# Minibinder mutations against an Arthrobacter DUF1508 protein

The target was a DUF1508 domain-containing protein from Arthrobacter, possibly just one domain of it.

Target sequence: MSGYFKLVDAHDHGYRLKLMAGDGTLVAVSAYFPTKQAAIEGIDVIREIAGTGPVMDHTRKEQASHGHAAREQSTHAVAKPRLSA

Starting binder: GSINVTVTEKPNGYLVTADVDDDKDNEAYILIAFVPKDAVDTGLYLYFVRPTKGGKVSDKNEMLDEALDLADRALLAFVRARRQ

All structures and outcomes here were predicted by computation, and none was measured.

## Trial 1

The Asn12Ser/Phe34Leu/Arg50Gln/Leu68Gln mutant was predicted to bind far less avidly than the starting design. No reliable pose emerged. Of these positions, only helix residue Leu68 had steadily touched the target, at Arg16 and Val29. Polar glutamine may have suited that packing poorly, though replacing Phe34 could also have disturbed the binder's fold.

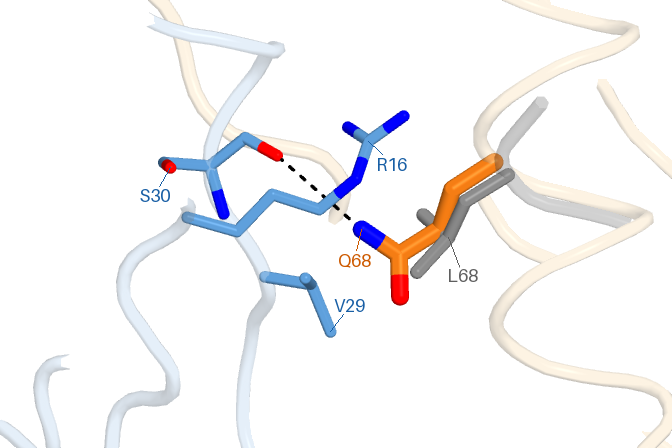
Leu68Gln with target Arg16, Val29 and Ser30 (old side chain gray, new one orange, target residues blue). Here and below, any dashes link polar atoms that lie close in one sampled model; the discussion ignores those that don't recur across predictions.

## Trial 2

Carrying Ile32Val/Tyr47Thr/Phe48Ile/Arg50Tyr, the modelled complex appeared much less stable, and its pose was uncertain. On the binder's fourth strand, Tyr47 had made a backbone hydrogen bond with target Val29, and Phe48 had rested on target Ala28. Shrinking both aromatics may have left this strand pairing poorly supported.

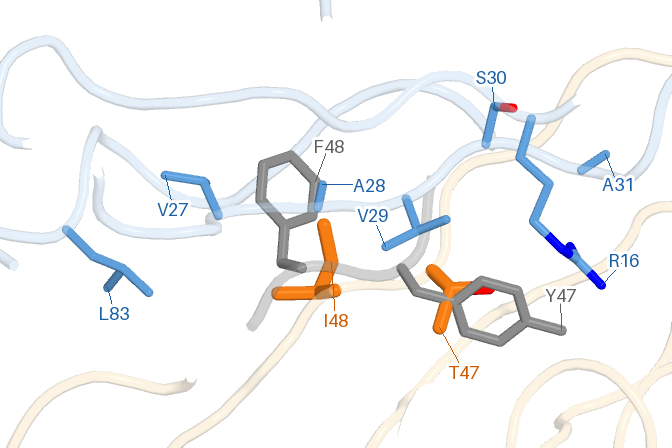
Tyr47Thr/Phe48Ile with the target stretch from Val27 to Ala31.

## Trial 3

The Tyr45Asn/Leu68Trp form was predicted to grip far less tightly, with no dependable pose. Loop residue Tyr45 had packed against target Ala31 and bonded to its backbone. Asparagine offered less packing surface, while tryptophan may have crowded target Arg16 and Val29.

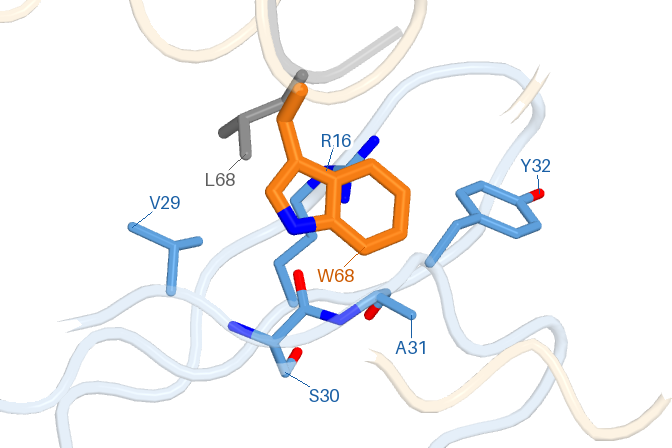
Leu68Trp, overlaid on the earlier pose, with target Arg16, Val29 and Tyr32.

## Trial 4

The Leu44Phe/Leu68Met change seemed to hurt predicted binding. In its loop, Phe44 kept leucine's contact with target Phe33 and also reached the target helix at Gly42, Val45 and Ile46. Met68 retained leucine's partners. These contacts did not explain the decline, and the starting design remained the working design.

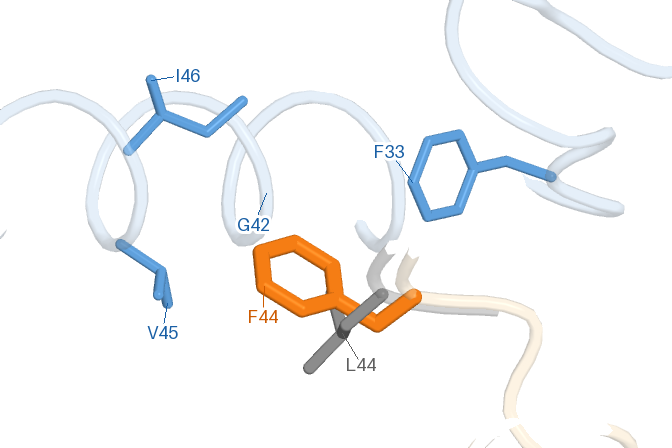
Leu44Phe with target Phe33, Gly42, Val45 and Ile46.

## Trial 5

After Leu68Glu/Asp72Trp, the binder was expected to bind much more loosely. It could not be placed reliably. Helix residue Asp72 had formed a salt bridge with target Arg16 and a hydrogen bond to the target's Tyr32 backbone. Tryptophan removed that charge, while Glu68 probably brought one against the nonpolar target Val29.

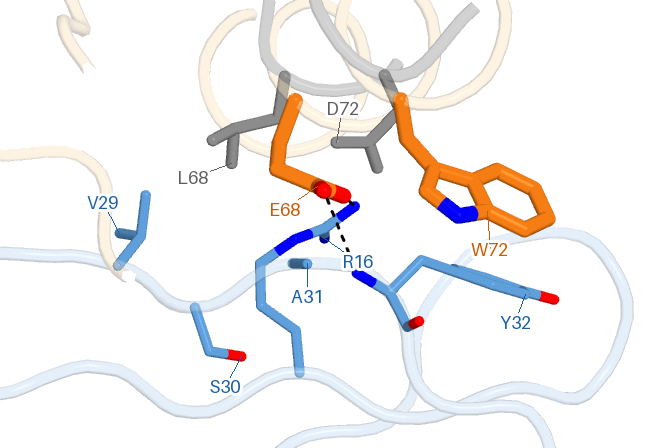
Leu68Glu/Asp72Trp with target Arg16, Val29 and Tyr32.

## Trial 6

The Gly1Gln/Lys56Tyr/Leu68Val/Asp72Glu mutant was predicted to bind more avidly and became the working design. Glu72 kept both of aspartate's polar contacts, and its longer side chain also packed against target Ala31 and Tyr32. Val68 still lay on target Arg16 and Val29. Tyr56 traded a salt bridge with target Asp23 for packing on target Thr25, and Gln1 made no lasting contact.

Elsewhere, binder Asp65 gained a salt bridge with target Lys18, while binder Asp69 let go of target His11. No single mutation could be credited.

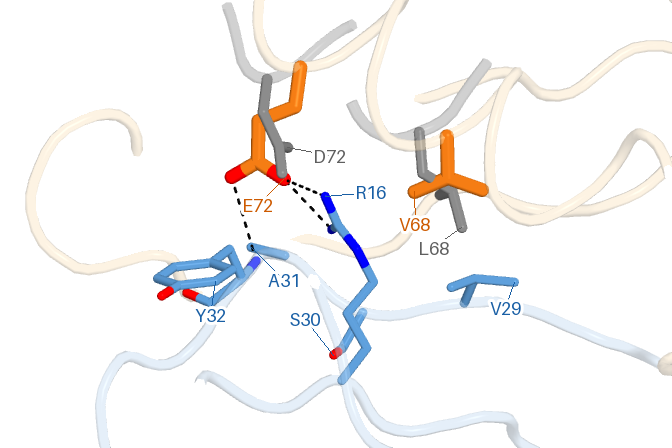
Asp72Glu/Leu68Val with target Arg16, Val29, Ala31 and Tyr32.

## Trial 7

Carrying Phe48Thr/Asp69Thr, the modelled complex appeared far less stable than the working design, and the pose moved. Thr48 only grazed target Val27 and Ala28, which phenylalanine had covered. On the helix, Thr69 touched target His11 but gave up the salt bridge with target Arg16. Either loss could have mattered.

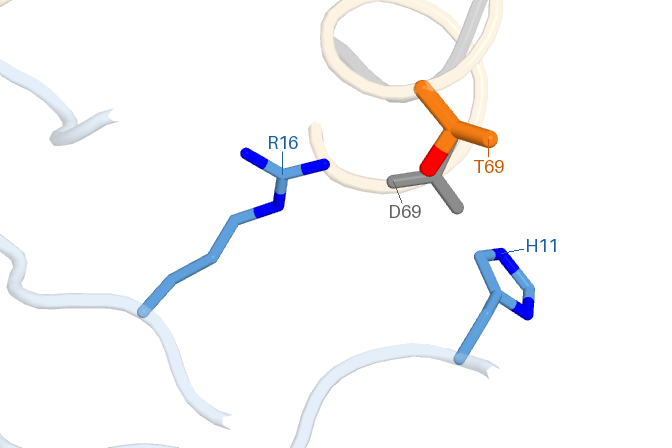
Asp69Thr with target His11 and Arg16.

## Trial 8

The Tyr47Arg/Asp59Ala form was expected to grip much less tightly and had no credible pose. Loop residue Asp59 had formed a salt bridge with target Lys6, a backbone hydrogen bond to target Lys18, and packing with target Met20 and Leu26. Alanine could not supply the salt bridge, and Arg47 added positive charge to a binder facing basic residues.

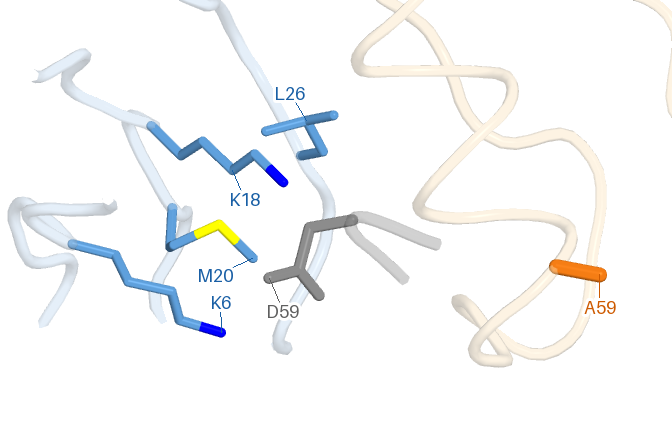
Asp59Ala, overlaid on the earlier pose, with target Lys6, Lys18, Met20 and Leu26.

## Trial 9

The Gly43Val/Asp69Leu change seemed to hurt predicted binding badly, leaving the pose unresolved. Gly43 had only brushed target Ala31 and Phe33, and branched valine may have strained its loop. Leu69 removed an acidic partner of target Arg16.

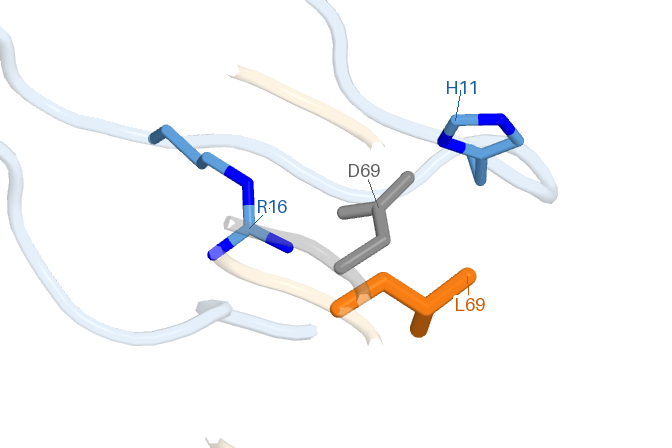
Asp69Leu with target His11 and Arg16.

## Trial 10

After Leu64Phe/Asp69Met, the binder was predicted to bind far more loosely, in a shifted pose. Helix residue 64 moved from target Leu26 to target Val8, Lys18 and Val29. Met69 touched target His11 in place of pairing with target Arg16. Extra packing apparently did not offset the displacement or the lost salt bridge.

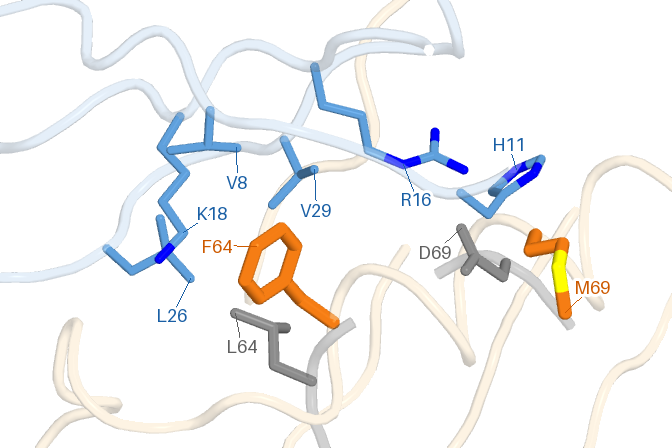
Leu64Phe/Asp69Met with target Val8, His11, Arg16, Lys18, Leu26 and Val29.

## Trial 11

The Lys60Arg/Glu72Ala mutant was expected to bind much less avidly. Loop residue Lys60 had sat near the like charge of target Lys6, whereas Arg60 made no steady contact. Ala72 lost glutamate's hold on target Arg16 and Tyr32 and scarcely reached target Ala31. This probably outweighed any relief from repulsion, although binder Asp65 paired with target Arg16 in the altered pose.

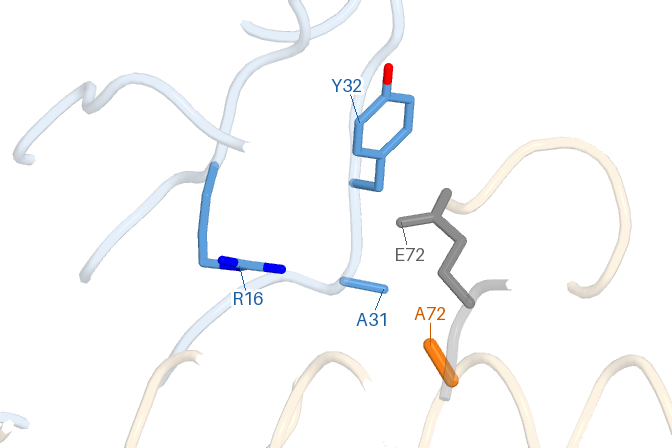
Glu72Ala with target Arg16, Ala31 and Tyr32.

## Trial 12

Carrying Pro11Lys/Asn61Ser, the modelled complex appeared more stable, and both mutations entered the working design. Neither loop position steadily touched the target before or after, and binder Tyr56 lost its contact with target Thr25. The contacts offered no explanation for the gain.

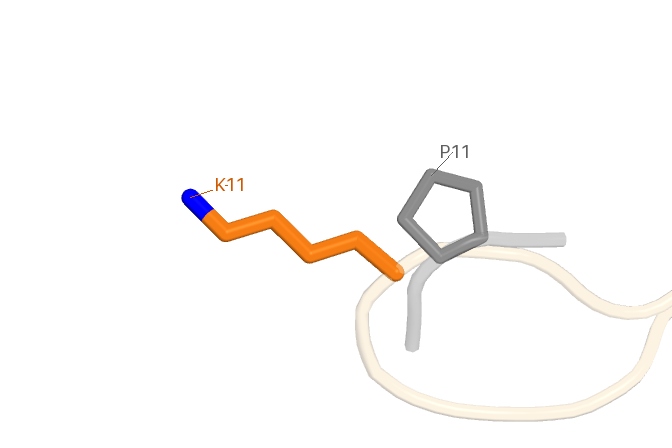
Pro11Lys, with no target residue close enough to draw.

## Trial 13

The Tyr45Trp/Glu72Ala form was predicted to grip far less tightly, without a trustworthy pose. Ala72 again removed a salt bridge with target Arg16 and a hydrogen bond to target Tyr32. That loss obscured whether the larger Trp45 could fit against target Ala31.

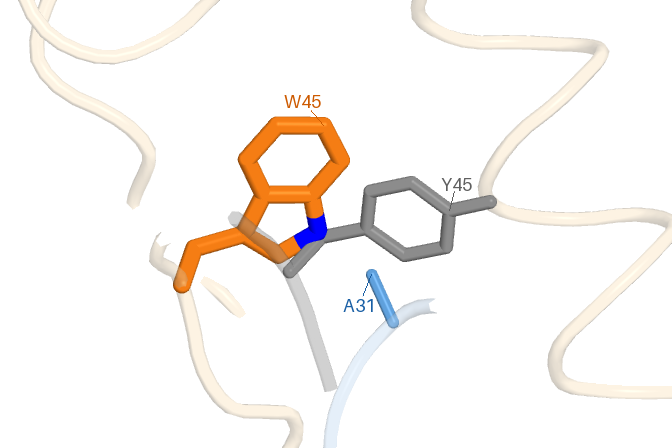
Tyr45Trp with target Ala31.

## Trial 14

The Tyr47Phe/Arg80Ile change seemed to do little to predicted binding and was not kept. Phe47 preserved the backbone bond with target Val29 but lost the packing on target Ser30, suggesting that tyrosine's hydroxyl was dispensable. Helix position 80 made no lasting contact either way.

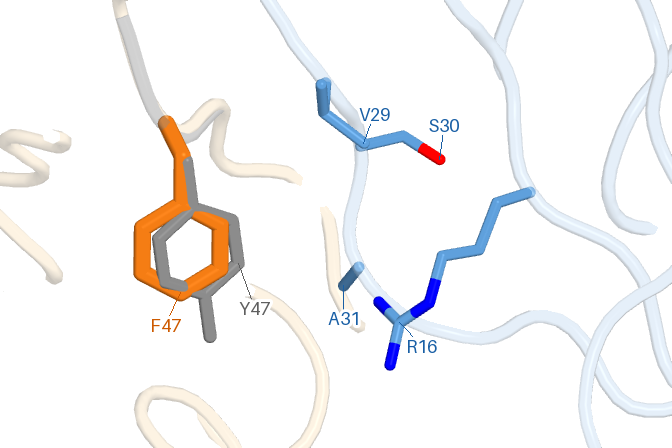
Tyr47Phe with target Arg16, Val29, Ser30 and Ala31.

## Trial 15

After Ile30Thr/Thr42Asn, the binder was expected to bind more tightly and became the working design. Neither position, on the third strand and in a loop respectively, held the target directly, but the pose shifted. Binder Leu44 gained packing on target Phe33 and Ile46, and binder Tyr45 regained its backbone bond with target Ala31. Other contacts lapsed, including that of binder Glu72 with the target's Tyr32 backbone. The benefit was probably indirect.

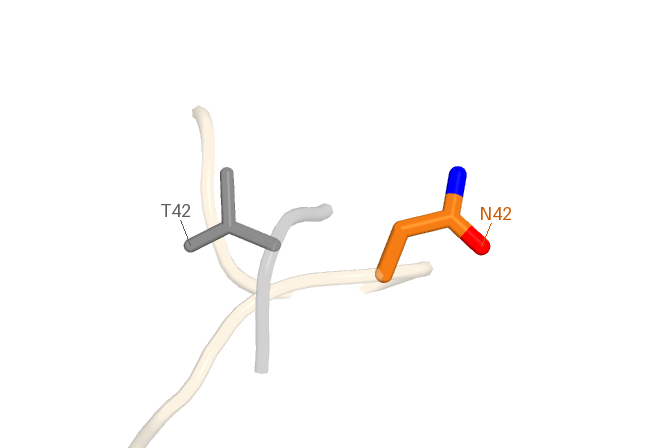
Thr42Asn, with no target residue close enough to draw.

## Trial 16

The Leu46Trp/Leu64Gln mutant was predicted to bind far less avidly. On the binder's fourth strand, Leu46 had packed against target Leu19 and Ser30. Tryptophan left Leu19 and spread across target Phe5, Leu17, Ala28 through Ser30, and Ile46. Gln64 stayed on target Leu26 and added a hydrogen bond to target Lys18. Despite these additions, the bulky ring may have forced the shift seen in the pose.

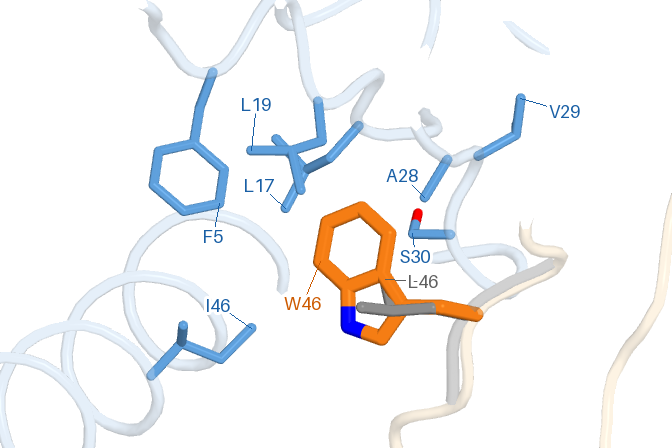
Leu46Trp with target Phe5, Leu17, Leu19, Ser30 and Ile46.

## Trial 17

Carrying Leu44Phe/Phe48Met/Asp59Glu/Glu72Leu, the modelled complex appeared much less stable, with no convincing pose. Leu72 could not replace glutamate's bonds to target His11 and Arg16. Met48 removed the ring from target Val27 and Ala28, Phe44 added bulk near target Phe33, and Glu59 lengthened the acid facing target Lys6. Their effects could not be separated.

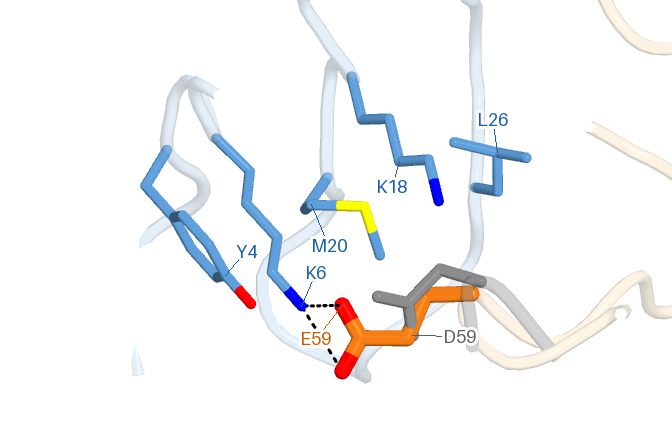
Asp59Glu with target Lys6, Lys18, Met20 and Leu26.

## What the target wants from a binder

The best design came from trial 15 and carried Gly1Gln/Pro11Lys/Ile30Thr/Thr42Asn/Lys56Tyr/Asn61Ser/Leu68Val/Asp72Glu. It was predicted to bind far better than the start, with a confidently modelled interface.

Final binder: QSINVTVTEKKNGYLVTADVDDDKDNEAYTLIAFVPKDAVDNGLYLYFVRPTKGGYVSDKSEMLDEAVDLAERALLAFVRARRQ

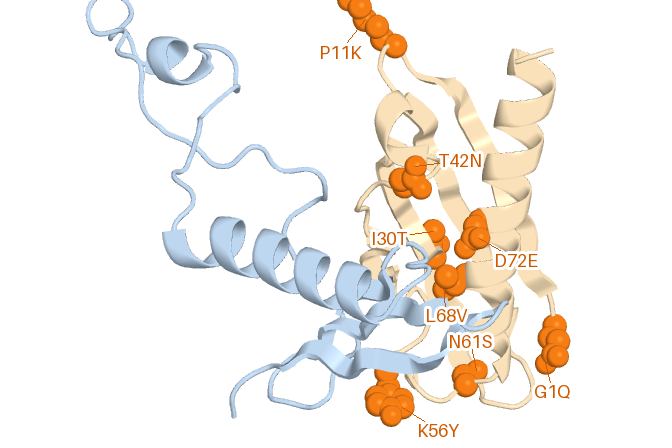
The final complex, with the target pale blue, the binder pale orange and the mutated side chains as orange spheres.

The predictions favored pairing binder residues 45, 47 and 49 with the backbone of target Ala31, Val29 and Val27. Around that pairing, they favored leucines at binder positions 44 and 46, against target Phe33 and Leu19 respectively, and aromatics at 45, 47 and 48. Modest nonpolar side chains, binder Leu64 and Val68, suited target Leu26 and Val29.

They also favored acids facing the target's basic residues: binder Asp59 for Lys6, Asp65 for Lys18, and Asp69 and Glu72 for Arg16. Every variant that removed the charge at 59, 69 or 72 fared far worse.

The predictions argued against neutralizing those acids, replacing binder Phe48 with smaller side chains, making binder position 68 polar, or adding bulk at 44, 46, 64 or 68 simply to gain contacts. Because every trial combined mutations, these preferences remained inferences.